# Side-chain swaps at a nanobody interface with a bacterial nucleotidyl transferase domain

A helical tyrosine stood out on the target, a bacterial polymerase nucleotidyl transferase domain-containing protein, in a site it shared with strands rich in leucine and isoleucine. The binder was a 118-residue nanobody (VHH). All structures and binding effects described here were predicted by computation, and none was measured.

Target sequence: MDVKNKNKKWKSHKSYLEQLEHIGIHVQQAFLFGSYASGKNDEWSDIDLAIVSKDFIGNRFEDRNKIRKITLQVNSDISPMPYRPEDFNDSDYFVKGILKTGIRIV

Starting nanobody: ELQLVESGGGLVQAGGSLTVSCAASGRTISDDVMGWSRQAPGKERELVAVIGIQGRTKYADTVKGRFTISRDNAKNTLYLQMNSLKPEDTAMYYCAALDVAIIKFAYWGQGTQVTVSG

The predicted pose of the binder on its target:
């Protein structure tokens, strides 16, 4: 096999996390939650993913928009929910649910 | 490359118990998010159990309290202990691993058939 072709293929398949890093979003934690974490949907359902990074600005709309293109390119089934670390704690009722029942993947 | 091979399926009477296994090779699964899915004839595949990288487990409501997912890191093997089996648990059971690069269960075994009669 062509070593140059193998290396080109490897470099062209960047992970979701590597691509977020490239645009300045270092992911500190990520959780699968909602129906995906509960097993109520098959593998084709939307993937609810909480993403925790100090590099998010804290506006949900703007943070989602910043990562939207990468999300759609990697896996359009991902429904990302960005959080700053200071907002990702059990004082927020929704986050409390994620911490209680979510599956950590990062 | 990760390969997953299920075994331990068979015929069991309703109310009985059965453990299915998933032998992993090609890499260790100790730090993977793993799961079990099942597909009954004419139905869509259903994720029934998940185990996370820190060992937290999750179950579909239809199996909660009856099924237990576990991992033996020394044997690089995933298990599903199924108790109080019902005819509606009849399905092909698939072992799966999450591909973190795309956040999707993308590594699958060939499945093991579980048939619950009675």
């Amino acid at each position: 096999m062509d070593v140059k072709n193998k290396n080109k293929k490897w470099k062209s398949h960047k992970s979701y996390l590597e691509q977020l890093e490239h645009i300045g979003i270092h992911v500190q934690q990520a959780f699968l939650f909602g129906s995906y974490a509960s097993g109520k949907n098959d593998e084709w359902s939307d993937i609810d993913l909480a993403i925790v990074s100090k590099d998010f600005i804290g506006n949900r709309f703007e943070d989602r928009n910043k990562i939207r293109k990468i999300t759609l390119q990697v896996n359009s089934d991902i429904s990302p929910m960005p959080y700053r670390p200071e907002d990702f704690n059990d004082s927020d009722y929704f986050v409390k649910g994620i911490l209680k029942t979510g599956i950590r993947i990062v | 490359e990760l390969q997953l091979v299920e075994s331990g399926g068979g015929l069991v009477q309703a109310g009985g118990s059965l453990t299915v296994s998933c032998a992993a090779s090609g890499r260790t699964i100790s730090d993977d998010v793993m799961g079990w899915s099942r597909q009954a004839p004419g139905k869509e595949r259903e994720l029934v159990a998940v185990i996370g990288i820190q060992g937290r487990t999750k179950y579909a409501d239809t199996v909660k309290g009856r099924f237990t997912i576990s991992r033996d890191n020394a044997k690089n093997t995933l298990y599903l202990q199924m108790n109080s089996l019902k005819p509606e648990d009849t399905a092909m059971y698939y072992c799966a691993a999450l591909d973190v690069a795309i956040i999707k269960f993308a590594y699958w075994g060939q499945g093991t058939q579980v048939t619950v009669s009675g």

Residues were numbered sequentially along each chain, not by an antibody scheme. In the starting model, the nanobody's CDR3 placed Ala101 against target Ser15, Ile102 against target Val74, and Phe105 against target Tyr36. Both chains had an Ile103: the binder's lay in CDR3, while the target's met CDR1 and CDR2. Each mutant was made from, and compared with, the best design so far, called the reference.

## The CDR3 tip and CDR2

Swapping binder isoleucine 103 to leucine was predicted to be unfavorable for binding. The isoleucine had rested against target Leu49, Ile78 and Ile105, with a backbone hydrogen bond to Asn75, whereas the mutant could not be placed reliably. Leucine is the same size but branches farther from the backbone, suggesting that shape mattered here.

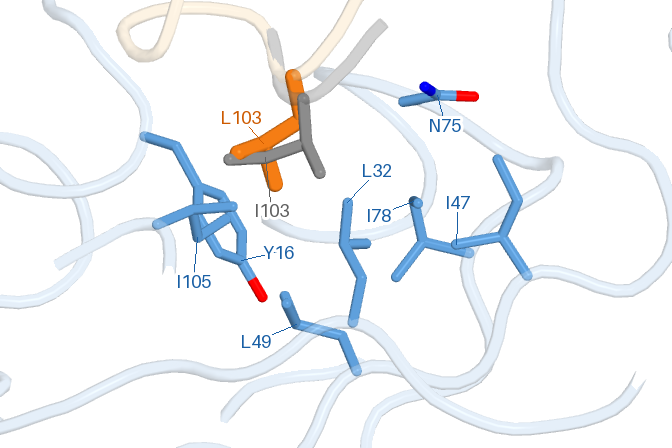
Binder isoleucine 103 (gray) to leucine (orange), with target residues in blue, including Leu49, Asn75, Ile78 and Ile105. Dashes in these pictures mark polar contacts in a single prediction; the discussion ignores those that don't recur across predictions.

Predicted affinity after the swap of binder tyrosine 59 to tryptophan was essentially unchanged. Either ring at this CDR2 position only grazed target Ser38, so the larger one apparently found little more surface to cover. Binder Arg56 lost its packing against target Ile103, and the swap was not kept.

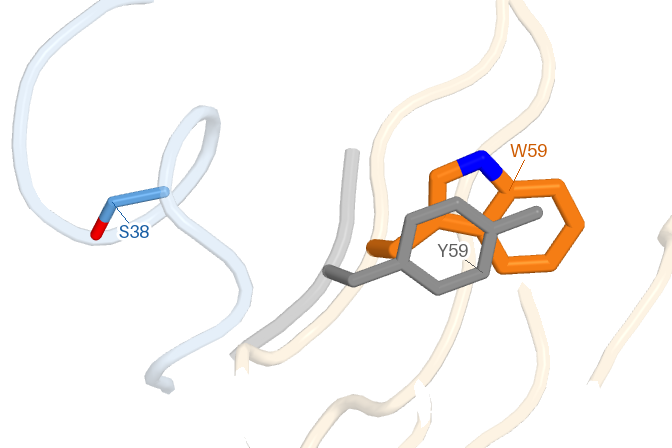
Binder tyrosine 59 to tryptophan, shown with target Ser38.

With binder isoleucine 103 changed to tyrosine, the modelled nanobody performed far worse than the reference. No dependable binding arrangement emerged. The aliphatic cluster of target Leu49, Ile78 and Ile105 probably could not accommodate a long aromatic side chain ending in a polar hydroxyl.

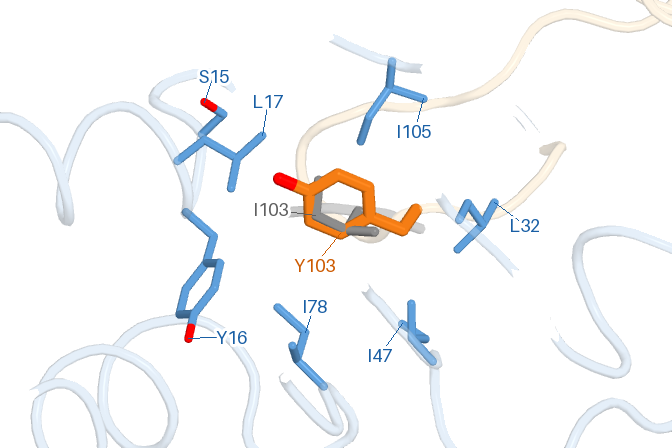
Binder isoleucine 103 to tyrosine, shown with target Tyr16, Leu32, Ile78 and Ile105.

Much weaker binding was computed for a mutant combining binder arginine 56 to tryptophan, lysine 58 to leucine and alanine 101 to phenylalanine. In CDR2, Arg56 had hydrogen-bonded to the target backbone at Leu99, Lys100 and Gly102, and Lys58 at Thr101. Binder Ala101 had lain against target Ser15. The swaps replaced charged or small side chains with hydrophobic bulk, but the complex was too uncertain to interpret, and no single swap could be blamed.

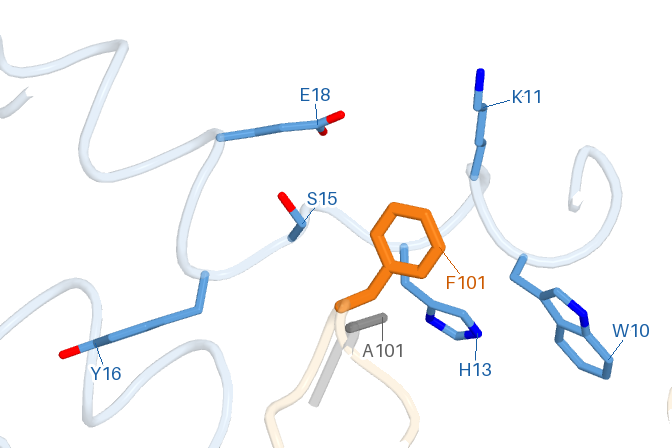
Binder alanine 101 to phenylalanine, shown with target Trp10, His13, Ser15 and Tyr16.

On its own, binder alanine 101 to isoleucine was predicted to be strongly unfavorable. Besides touching target Ser15, the alanine had shared a backbone-to-backbone hydrogen bond with target Tyr16. The mutant had no well-defined position, plausibly because a branched side chain crowded a spot where the main chains approached closely.

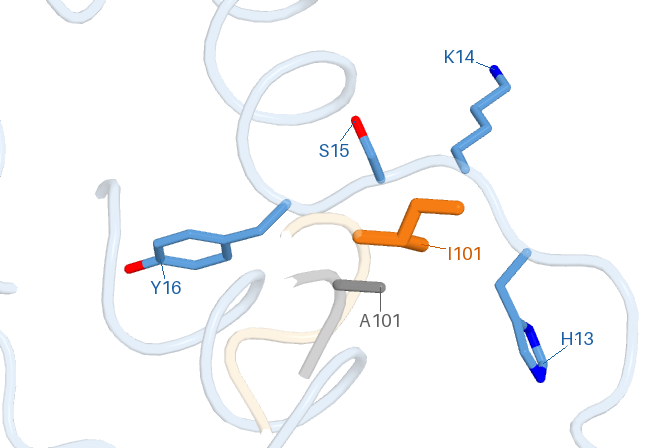
Binder alanine 101 to isoleucine, shown with target His13, Lys14, Ser15 and Tyr16.

Predicted affinity improved after binder arginine 56 to proline, and this mutant became the reference. Proline gave up the arginine's hydrogen bonds to the target backbone and its packing against target Ile103, making no lasting contact itself. The nanobody shifted, however, and its CDR3 residue Leu98 came to rest on target Leu32. The benefit therefore seemed indirect, perhaps arising because proline restricted the CDR2 backbone or because losing the arginine allowed a better seating.

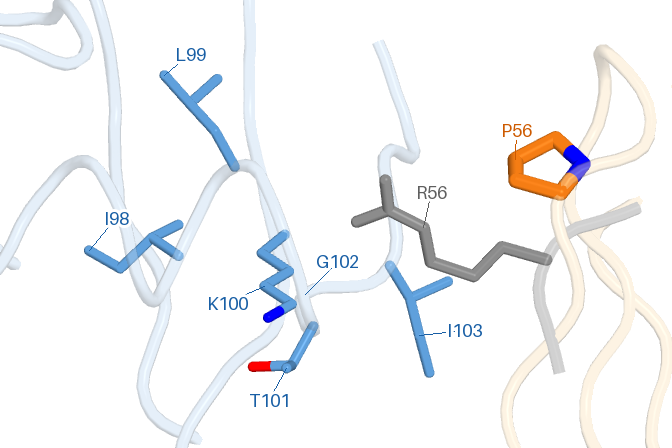
Binder arginine 56 to proline, shown with the target segment from Ile98 to Ile103.

## CDR1 and the length of CDR3

Against the target, the form with binder valine 33 changed to isoleucine was predicted to perform on a par with the reference. This CDR1 valine had only brushed target Ile103, Arg104 and Ile105, while the longer isoleucine packed against Ile105. That contact was apparently insufficient alone, and the reference stayed as it was.

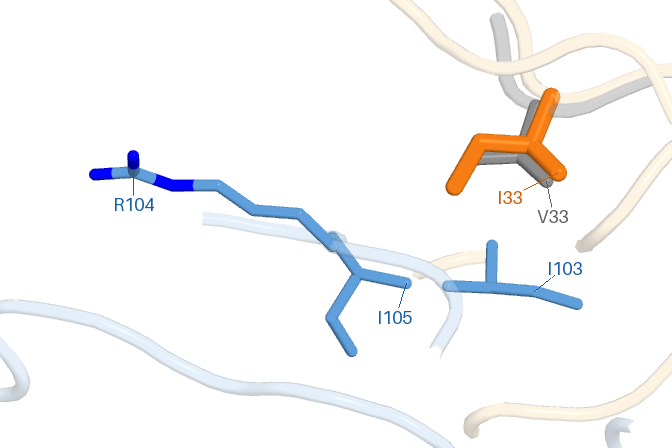
Binder valine 33 to isoleucine, shown with target Ile103, Arg104 and Ile105.

For binder aspartate 99 to methionine, the computed binding was far weaker. Neither side chain at this CDR3 position touched the target consistently, yet the nanobody moved. Binder Val50 gained packing against target Tyr36, and binder Ile103 a backbone hydrogen bond to target Asn75. Meanwhile, binder Lys58, Leu98 and Ile103 lost their packing against target Thr101, Leu32 and Leu49, respectively. The aspartate may have helped to maintain the loop's shape.

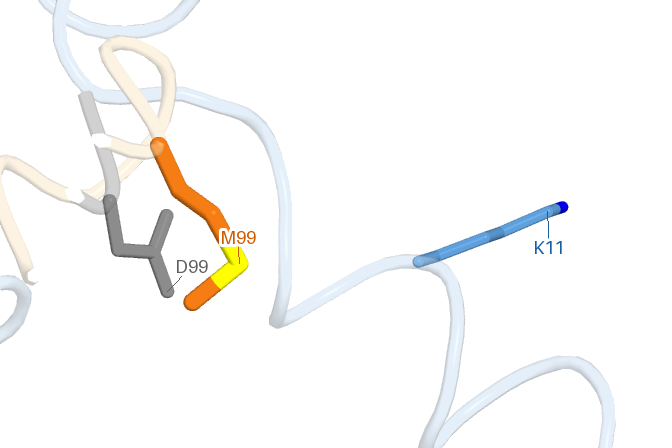
Binder aspartate 99 to methionine, shown with target Lys11.

Binder leucine 98 to histidine was highly unfavorable for predicted binding. The leucine had covered target Leu32 and Ile105, and the mutant yielded no trustworthy complex. A polar imidazole ring was probably a poor partner for these strand side chains, which offer no hydrogen bonds to repay its burial.

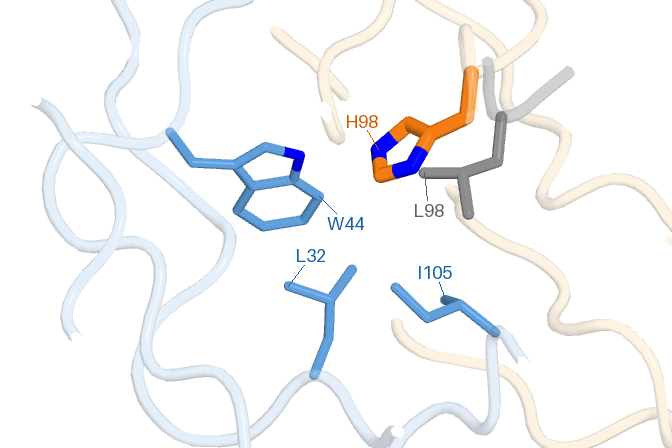
Binder leucine 98 to histidine, shown with target Leu32, Trp44 and Ile105.

When binder isoleucine 103 to tyrosine was made in the Pro56 reference, expected affinity was sharply reduced. Here the isoleucine had nestled among target Tyr16, Leu32, Leu49, Ile78 and Ile105. Tyrosine again left the nanobody's placement unresolved, consistent with a pocket too confined for the ring in either background.

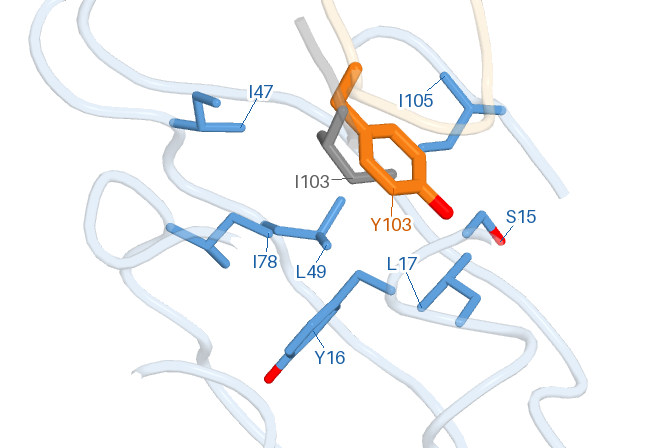
Binder isoleucine 103 to tyrosine, shown with target Tyr16, Leu49, Ile78 and Ile105.

A mutant carrying binder isoleucine 103 to leucine, phenylalanine 105 to methionine and tyrosine 107 to glycine performed far worse than the reference in the predictions. It altered both the pocket residue and the ring lying against target Tyr36, while binder Tyr107 had made no persistent contact. No reliable model resulted. Leucine 103 had already been unfavorable in the starting design, but the contributions of these CDR3 swaps could not be separated.

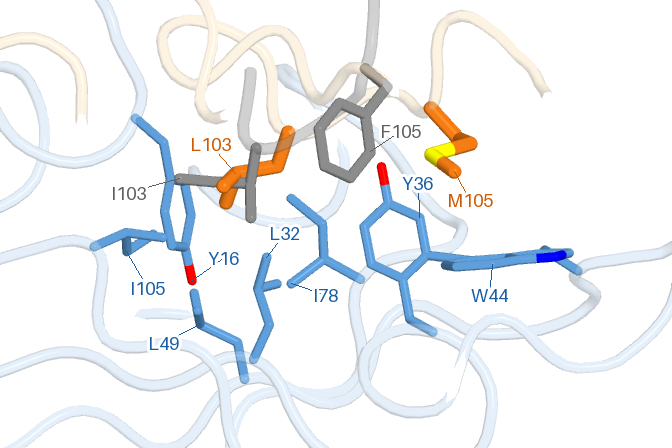
Binder isoleucine 103 to leucine and phenylalanine 105 to methionine, shown with target Tyr16, Tyr36, Leu49 and Ile78.

Weaker binding was computed for the combination of binder isoleucine 53 to threonine, leucine 98 to phenylalanine and phenylalanine 105 to tyrosine. In CDR2, Thr53 lost the isoleucine's marginal contact with target Ile105. Binder Phe98 still covered target Leu32 and Ile105, and binder Tyr105 lay against target Tyr36 and hydrogen-bonded to its backbone. As the nanobody shifted, its Ile102 left target Val74, and its Ile103 left target Ile105 while gaining a backbone hydrogen bond to Asn75. The lost packing may have explained the decline, although the responsible swap was unclear.

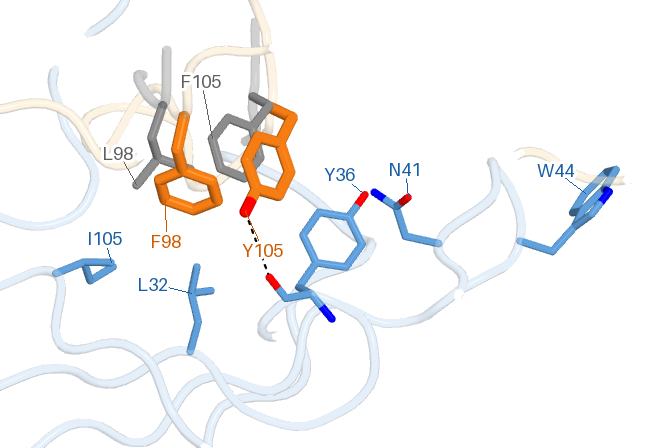
Binder leucine 98 to phenylalanine and phenylalanine 105 to tyrosine, shown with target Leu32, Tyr36, Trp44 and Ile105.

Binder phenylalanine 105 to leucine was modelled as unfavorable for binding. The phenylalanine had packed against target Tyr36 and formed a backbone hydrogen bond to it, but leucine sustained neither interaction. The complex also rearranged, separating binder Leu98 from target Leu32 while the backbone of binder Ile103 bonded to target Asn75. Hydrophobicity alone apparently could not replace a flat aromatic face.

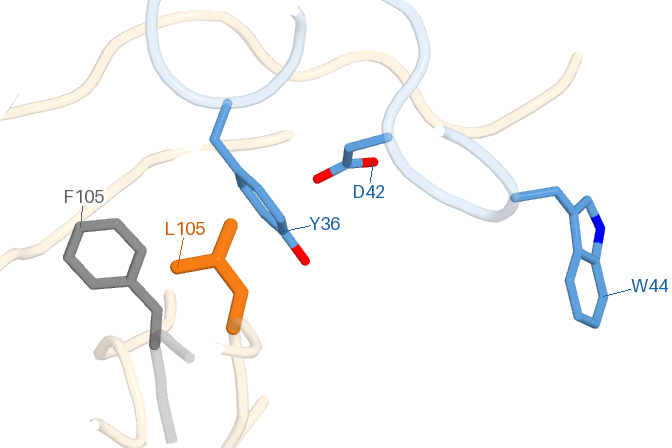
Binder phenylalanine 105 to leucine, shown with target Tyr36, Asp42 and Trp44.

After binder valine 33 to isoleucine, leucine 98 to phenylalanine and valine 100 to isoleucine, predicted affinity improved, and all three swaps entered the reference. Binder Ile33 reached target Ile105, and Phe98 retained the contacts with target Leu32 and Ile105. Where binder Val100 had merely skimmed target Leu17, Ile100 pressed against both Leu17 and Ile105. Binder Lys58 also gained packing against target Gly102. The larger side chains may have jointly enclosed target Ile105 more fully, but none could be credited individually.

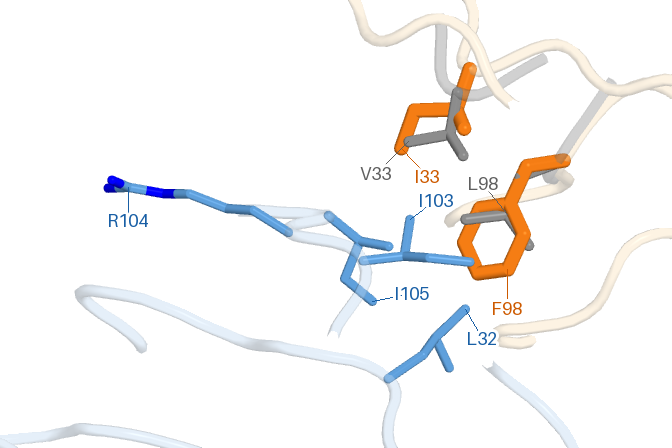
Binder leucine 98 to phenylalanine and valine 33 to isoleucine, shown with target Leu32, Ile103, Arg104 and Ile105.

## The surface around target Tyr36 and Ala37

The mutant with binder lysine 58 changed to arginine was predicted to perform better than the reference and replaced it. Lysine had hydrogen-bonded to the target backbone at Lys100 and Gly102 and lain against Thr101 and Gly102. Arginine instead bonded to the backbone of target Ala37 and Thr101 and rested on target Ile103. Binder framework residue Leu47 gained a main-chain hydrogen bond with target Ser38. The broad guanidinium group seemed well suited to bridging separate stretches of target backbone.

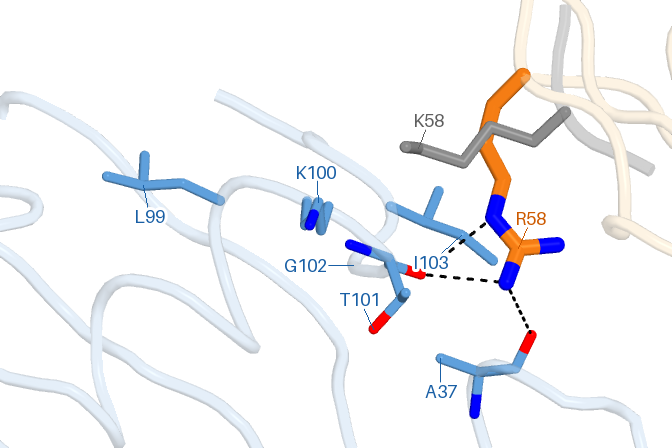
Binder lysine 58 to arginine, shown with target Ala37, Lys100, Thr101, Gly102 and Ile103.

For binder phenylalanine 105 to asparagine, much weaker binding was computed. The phenylalanine had retained its packing and backbone hydrogen bond with target Tyr36, whereas the mutant could not be positioned with any certainty. A small polar amide presumably offered little to the tyrosine ring.

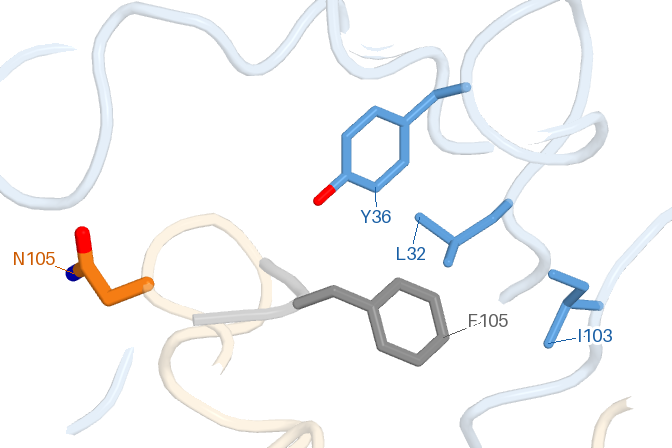
Binder phenylalanine 105 to asparagine, overlaid on the reference pose, with target Leu32, Tyr36 and Ile103.

## The interface as a whole

The best design carried binder valine 33 to isoleucine, arginine 56 to proline, lysine 58 to arginine, leucine 98 to phenylalanine and valine 100 to isoleucine. It was predicted to bind far better than the starting nanobody, and its interface was modelled with confidence.

Final nanobody: ELQLVESGGGLVQAGGSLTVSCAASGRTISDDIMGWSRQAPGKERELVAVIGIQGPTRYADTVKGRFTISRDNAKNTLYLQMNSLKPEDTAMYYCAAFDIAIIKFAYWGQGTQVTVSG

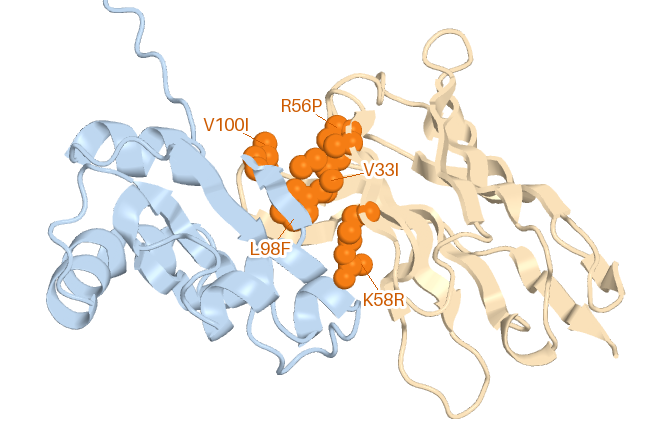
The whole final complex, with the target in pale blue, the binder in pale orange and side chains differing from the start as orange spheres.

Overall, the predictions favored a binder whose CDR3 fitted closely over the target's hydrophobic strands. They preferred isoleucine at binder position 103, among target Tyr16, Leu49, Ile78 and Ile105, phenylalanine at 105 against target Tyr36, and a small alanine at 101 beside the target backbone. Binder Ile33, Phe98 and Ile100 were favored as a group around target Ile105. In CDR2, the preferred residues were arginine at 58, bridging the backbone of target Ala37 and Thr101, and proline at 56, which seemed to act indirectly.

The predictions argued against leucine or tyrosine at binder position 103, added bulk at 101, polar histidine at 98, and loss of the aromatic ring at 105. They also favored keeping binder Asp99 over methionine, even though neither residue held a steady contact with the target.